The starting design was a 65-residue minibinder directed against alpha-galactosidase from Pedobacter cryoconitis.

Target sequence: MTDGREEEITKAEYASQMSLWCMLASPLAATNDIRHMTEEVKRILLNPEVILLNQDSLGKQAVRKLNNETWIVFLKPLANGDYALAILNRTDQTRKITYNFGLTGNYQIRDLWQHKVIATGNNWSGNVNSYETKLFRLIRK

Starting binder sequence: GYRVLLILPAPPDENGEIDEEELEREIEEFLRELRKIIPTVRYRVIRVPNKDGTVKRIVIFYYRD

In silico complex, binder last:
């Protein structure tokens, strides 16, 4: 709902924005005043795995793999042969996706917001909450 | 080359003013945290005029790669 509950939407929105910005080759820009961020928002902006993904030495921006009414998916090649994968649910409802990476090989799927490997494979299936972006590092096995 | 890492605004208050000491403290806090990730991070502050004649600050964190 969009009835003025900006604090809750703002947290999920910031994490989603951060996830998407790290897939670009552009700098990470926030809209919040540097002087007036909560500690939680600062933690989102300062996630080291996300920052290092954006700053990857290969310097290649992600390719948009899917863009429809429900999903936006980005895939970013990284210098060491890994990939980053971002899956955004652009709807107001939790939705399930199965996404095949379209990559040769088998991958450890590391969730960069949970800071852990959550699965292994060449696809990922799971629920994505309303306006959430899943952000994974795909580590070639 | 130089790479820009993070850009954060500091708009003026309702009187068109900015508390410079507060801004400096918050910049230093961010710089300390960013340097834990990329030790060579530096920053620059630029002044950007608004249409109403006030001036906002844009803080740019960057490093040499």

The binder's first strand ran along a target loop, pairing backbone to backbone with target Leu28, Ala30 and Ile34. Its first helix covered a largely hydrophobic patch formed by target Ile34, Met37, Leu46, Pro48, Ile51 and Leu52, while binder Arg3 and Tyr63 hydrogen-bonded to target Gln55. All structures and outcomes here were computed rather than measured, and reflect how a structure prediction model judged each interface.

## Variant 1: position 30

The p.Phe30Tyr variant ranked lower than the starting design. Phe30, in the binder's helix, had rested against target Ile34, Met37, Lys42 and Leu46, whereas the tyrosine version could not be placed reliably. The added hydroxyl was probably hard to accommodate among these mostly nonpolar neighbours.

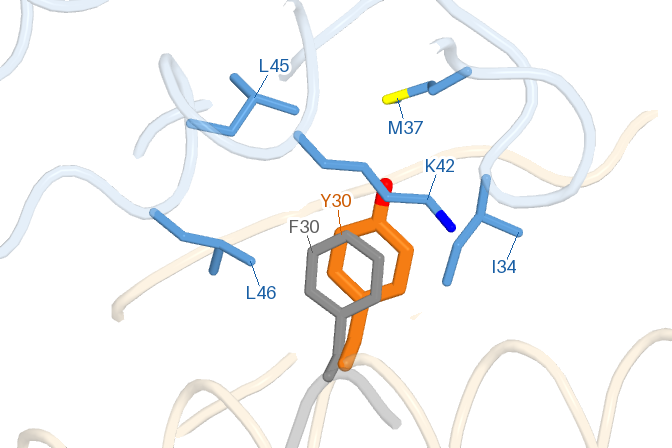
Binder p.Phe30Tyr, with the old side chain in gray, the new in orange, and target Ile34, Met37, Lys42, Leu45 and Leu46 in blue. Here and below, any dashes link polar atoms that lie close in one sampled model; the text follows the consensus of the predictions, so the two can differ.

## Variant 2: positions 6 and 23

With p.Leu6Ile + p.Leu23Arg, the design came out behind in the prediction. Binder Leu6, in the first strand, had touched target Leu28, and helical Leu23 had touched target Arg35. The new arrangement was uncertain. An arginine beside Arg35 might be repelled, but the substitutions were not tested separately.

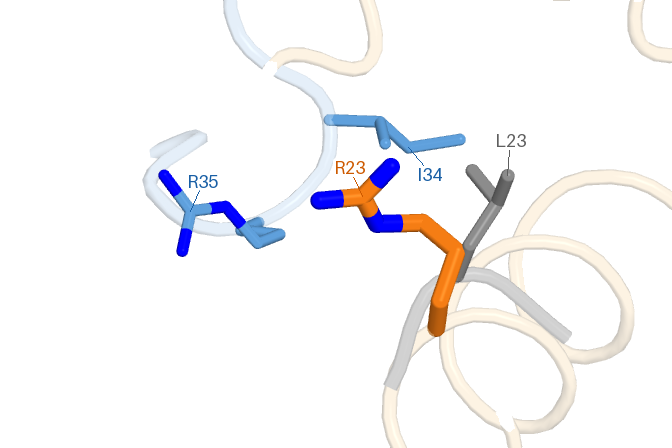
Binder p.Leu23Arg beside target Ile34 and Arg35.

## Variant 3: position 9

The ranking was essentially unchanged by p.Pro9Ile. In the first strand, isoleucine kept proline's contact with target Thr31 and its backbone bond to target Ile34. Having the amide hydrogen that proline lacks, it also bonded to the backbone of target Asn32. Losses elsewhere, including binder Leu8 against target Met37, may have offset this, and proline was retained.

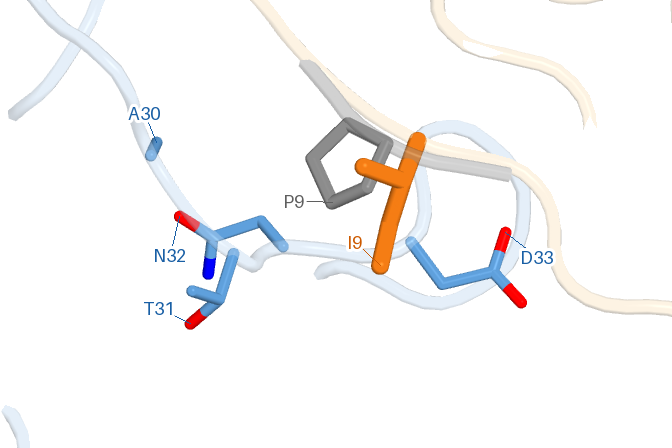
Binder p.Pro9Ile with target Ala30, Thr31, Asn32 and Asp33.

## Variant 4: positions 7 and 30

By the model, p.Ile7Trp + p.Phe30Met was less likely to bind. Binder Ile7 had paired with target Leu28 and Ala30 and leaned on Ala29, but no dependable complex emerged for the variant. Tryptophan may have crowded the strand pairing, or flexible methionine may have filled the hydrophobic patch less well than Phe30.

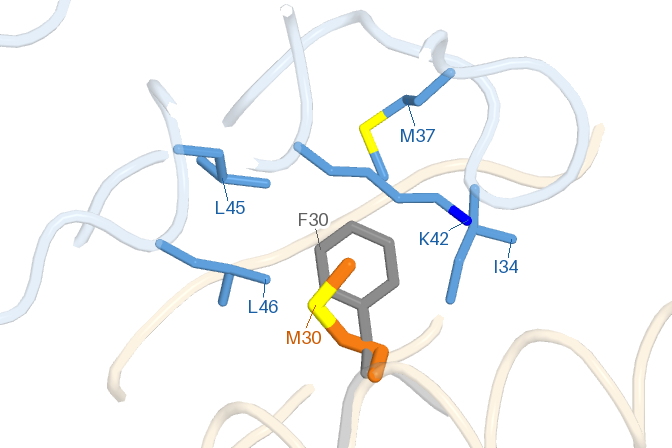
Binder p.Phe30Met among target Ile34, Met37, Lys42, Leu45 and Leu46.

## Variant 5: position 14

The p.Glu14Ser variant came out level with the starting design and was not kept. Neither side chain in this binder loop made lasting contact with the target. A new hydrogen bond from binder Arg3 to the backbone of target Asn54 brought no evident benefit.

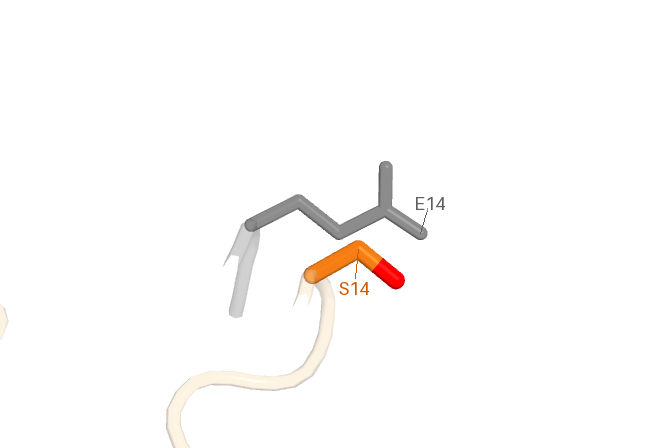
Binder p.Glu14Ser, with no target residue near enough to be drawn.

## Variant 6: position 34

Introducing p.Leu34Arg made the design rank lower. The binder's helical Leu34 had lain against target Leu46, and with arginine the model found no convincing placement. Burying a charge against this hydrophobic surface was presumably costly.

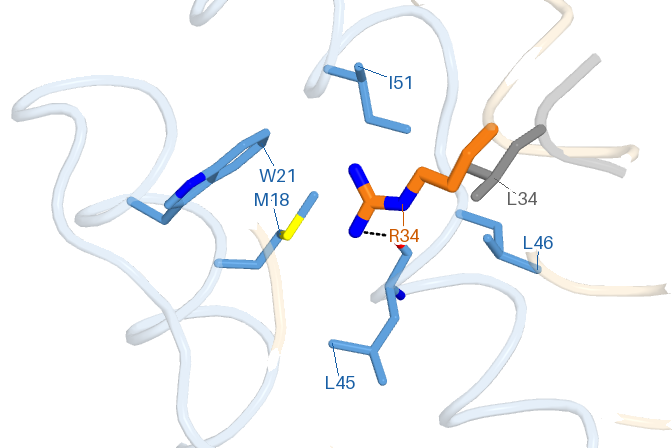
Binder p.Leu34Arg near target Met18, Trp21, Leu45, Leu46 and Ile51.

## Variant 7: position 10

The p.Ala10Gly variant fell behind in the prediction, and its position on the target was unresolved. Binder Ala10, at the end of the first strand, had only grazed target Asp33, Ile34 and Arg35, so lost contacts explained little. Glycine may instead have loosened the strand.

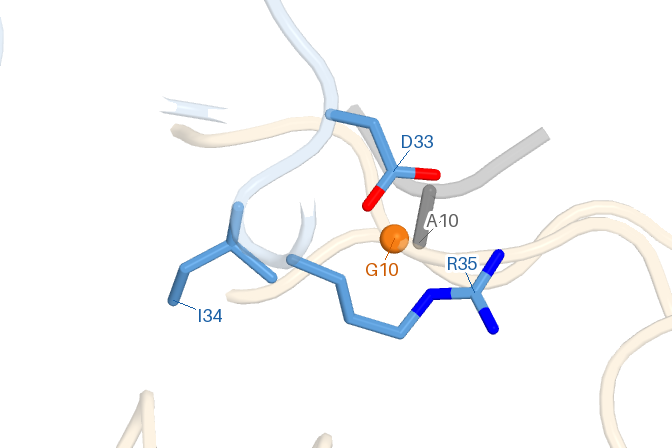
Binder p.Ala10Gly next to target Asp33, Ile34 and Arg35.

## Variant 8: positions 5 and 6

The pair p.Leu5Ile + p.Leu6Ile ranked higher and became the best design so far. Binder Ile5 kept the backbone bond to target Leu28 but lost contact with Gln55, while Ile6 still touched Leu28. Other contacts with target Ala29 and Ile34 also lapsed, so the contacts did not explain the gain. Beta-branched residues favor strands and may have steadied this one. The presence of Ile6 here also cast suspicion on Arg23 in variant 2.

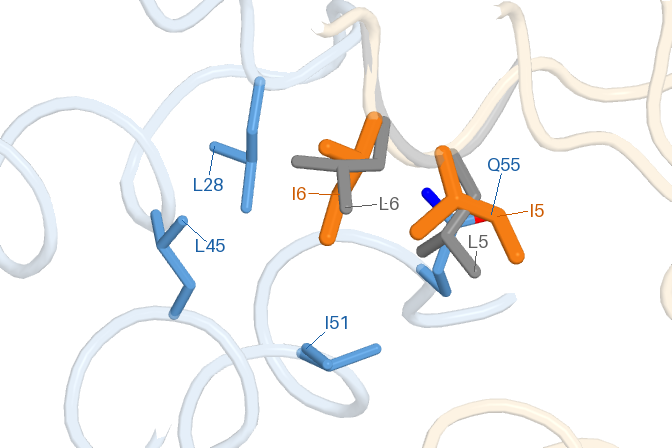
Binder p.Leu5Ile + p.Leu6Ile with target Leu28, Leu45, Ile51 and Gln55.

## Variant 9: position 33

The model judged p.Glu33Trp far less likely to bind than the best design so far. Glu33, in the binder's helix, had lain against target Leu46, and the variant had no trustworthy docked structure. Tryptophan was perhaps too bulky for this spot, or the acid was missed near target Lys42 and Arg43.

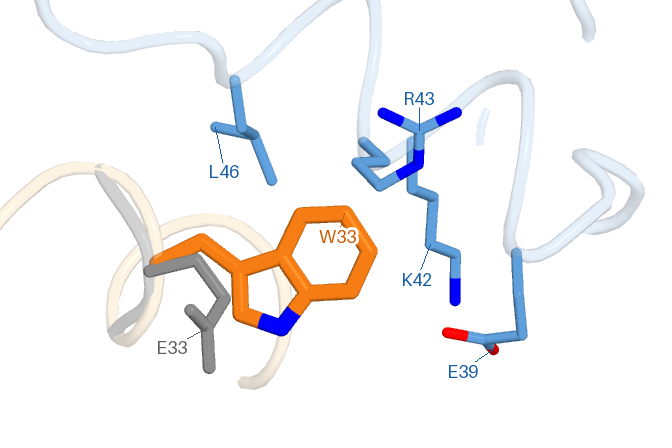
Binder p.Glu33Trp, overlaid on the earlier design's pose, with target Glu39, Lys42, Arg43 and Leu46.

## Variant 10: positions 8 and 23

The p.Leu8Asn + p.Leu23Glu variant ranked far lower and could not be positioned with confidence. Binder Leu8 had reached from the strand to target Ile34 and Met37, where polar asparagine seemed a poor substitute. Glu23 could in principle have paired with target Arg35, but it replaced a leucine that already touched that residue. Either change could have been responsible.

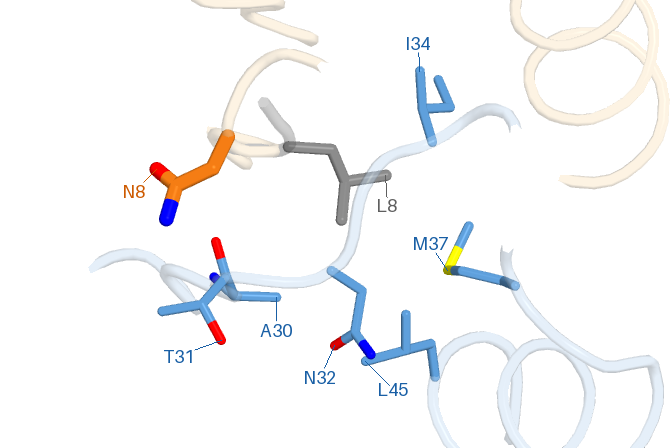
Binder p.Leu8Asn, overlaid on the earlier design's pose, with target Ala30, Thr31, Asn32, Ile34, Met37 and Leu45.

## Variant 11: positions 9 and 10

The prediction placed p.Pro9Thr + p.Ala10Val about level with the best design so far, and neither substitution was adopted. Binder Val10 pressed against target Arg35, which alanine had only brushed. Thr9, however, merely skimmed target Ala30 to Asp33 and lacked proline's backbone bond to Ile34. One contact appeared to have been traded for another.

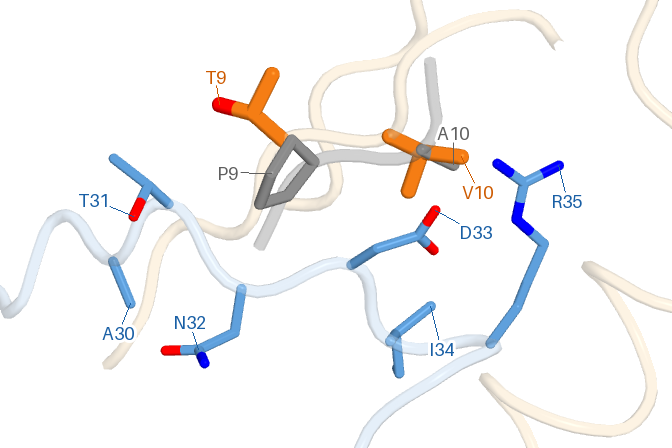
Binder p.Pro9Thr + p.Ala10Val along target Ala30 to Arg35.

## Variant 12: positions 5 and 26

With p.Ile5Leu + p.Glu26Asp, the design came out behind in the prediction and had no reliable placement. Binder Ile5 had paired with target Leu28, and helical Glu26 had touched target Arg35 and formed a salt bridge with Lys42. Leucine may have weakened the strand, or aspartate may have held its charge awkwardly close to the helix backbone. The effects could not be separated.

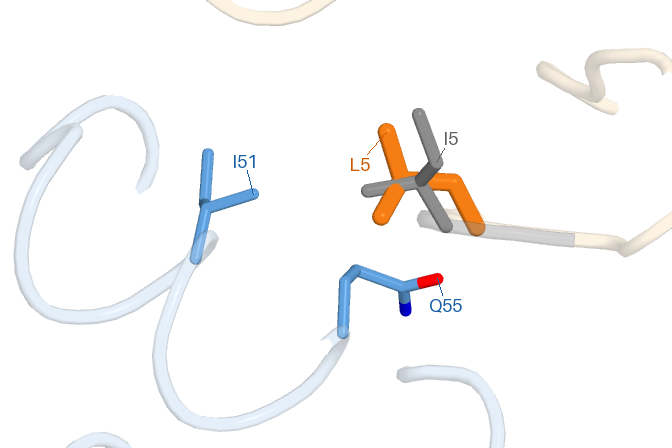
Binder p.Ile5Leu near target Ile51 and Gln55.

## Variant 13: position 9

On its own, p.Pro9Thr ranked higher and was carried forward. Binder Thr9 kept proline's contact with target Thr31 and backbone bond to Ile34, added backbone pairing with Asn32, and hydrogen-bonded through its side chain to the backbone of Thr31 and Asn32. Isoleucine had also paired with Asn32 without benefit, albeit in the starting design, so the hydroxyl was the likely advantage. Val10 had apparently cancelled this gain in variant 11.

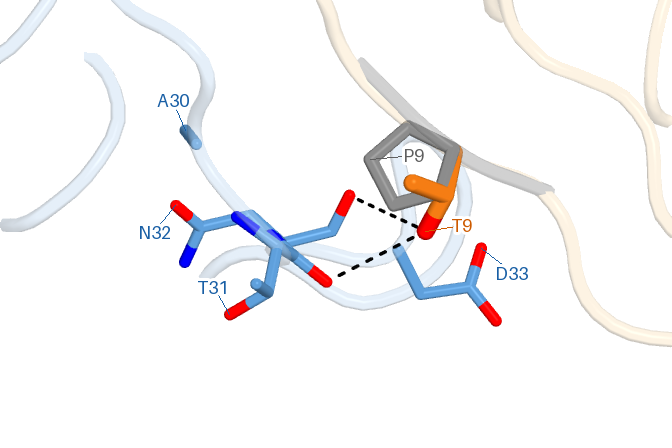
Binder p.Pro9Thr with target Ala30, Thr31, Asn32 and Asp33.

## Variant 14: position 4

The p.Val4Glu variant ranked about the same and was set aside. Near the start of the binder's first strand, glutamate lay against target Pro27 as valine had, and binder Ile7 gained a contact with the same proline. The site seemed to tolerate a charge.

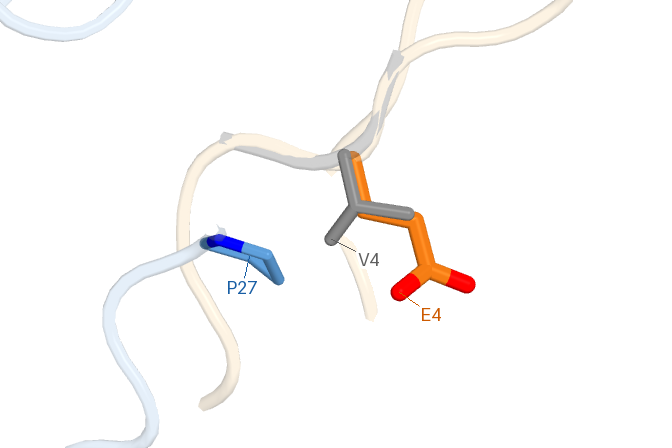
Binder p.Val4Glu against target Pro27.

## Variant 15: position 18

By the model, p.Ile18Val was neither more nor less likely to bind, and isoleucine stayed. Both residues in this binder loop lay at the fringe of target Arg35, so removing one carbon changed little. A new contact between binder Leu8 and target Asn32 made no apparent difference.

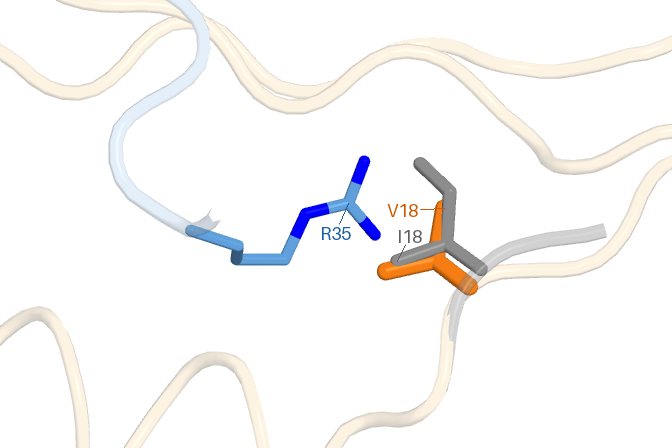
Binder p.Ile18Val near target Arg35.

## Variant 16: positions 4 and 7

The combination p.Val4Glu + p.Ile7Thr came out ahead in the prediction, and both substitutions were kept. Binder Glu4 again touched target Pro27. Thr7 preserved the strand's pairing with target Leu28 and Ala30 and added a side-chain hydrogen bond to the Leu28 backbone. Since Glu4 alone had been neutral, the gain probably came from threonine, a strand-favoring residue with a hydroxyl, although cooperation between them remained possible.

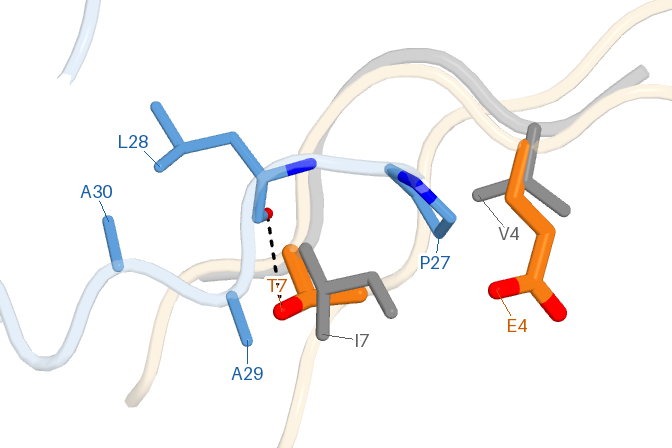
Binder p.Ile7Thr + p.Val4Glu along target Pro27, Leu28, Ala29 and Ala30.

## Variant 17: positions 26 and 63

The p.Glu26Ser + p.Tyr63Arg variant ranked higher and was adopted. Binder Glu26 had by then touched only target Arg35, whereas the smaller serine also met Ile34. In the binder's third strand, Arg63 kept tyrosine's hydrogen bond to target Gln55 without its packing. Binder Ile5, Ala10 and Ile37 gained contacts with target Gln55, Arg35 and Leu46, respectively, while binder Arg3 lost a hydrogen bond to Gln55. The binder may have settled more closely, but neither substitution could be credited alone.

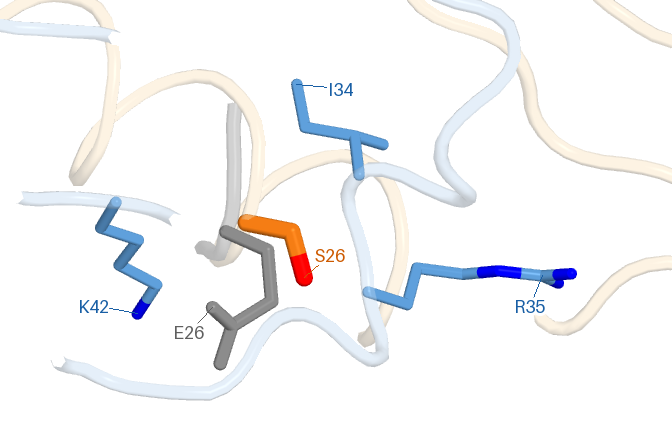
Binder p.Glu26Ser with target Ile34, Arg35 and Lys42.

## The resulting design

Variant 17 was the best design overall, carrying p.Val4Glu + p.Leu5Ile + p.Leu6Ile + p.Ile7Thr + p.Pro9Thr + p.Glu26Ser + p.Tyr63Arg. It ranked far higher than the starting design, and its interface was predicted with confidence.

Final binder sequence: GYREIITLTAPPDENGEIDEEELERSIEEFLRELRKIIPTVRYRVIRVPNKDGTVKRIVIFYRRD

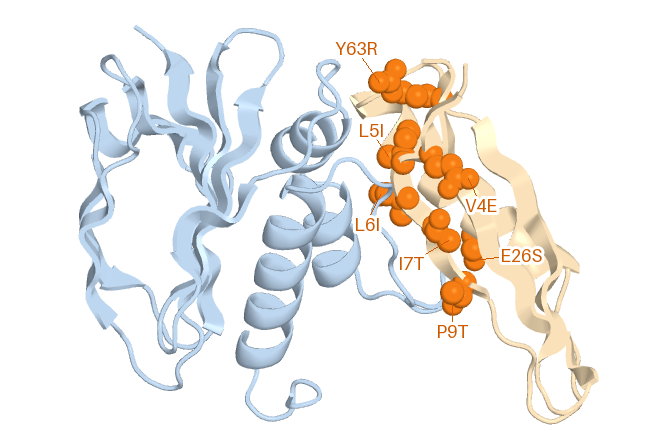
The whole final complex, with the target in pale blue, the binder in pale orange and the side chains that differ from the start as orange spheres.

The predictions favored a binder strand paired with the target loop from Leu28 to Ile34, with beta-branched residues at binder positions 5, 6, 7 and 9. Threonine suited positions 7 and 9, probably because its hydroxyl could reach the target backbone, although only the Thr9 side-chain bonds persisted in the final model. Alanine served better at position 10 than glycine or, beside Thr9, valine.

They also favored nonpolar cover for the target's hydrophobic patch, supplied by binder Leu8, Phe30, Leu34 and Ile37, with binder Leu23 against target Arg35 and a hydrogen-bonding side chain at position 63 facing target Gln55. Position 26 did not need an acid, and positions 4, 14 and 18 tolerated the changes tried. The clearest substitutions to avoid were tyrosine at 30, arginine at 34 and especially tryptophan at 33. Asparagine at 8, charges at 23, aspartate at 26, tryptophan at 7 and methionine at 30 were also suspect, though each was tested only alongside another change.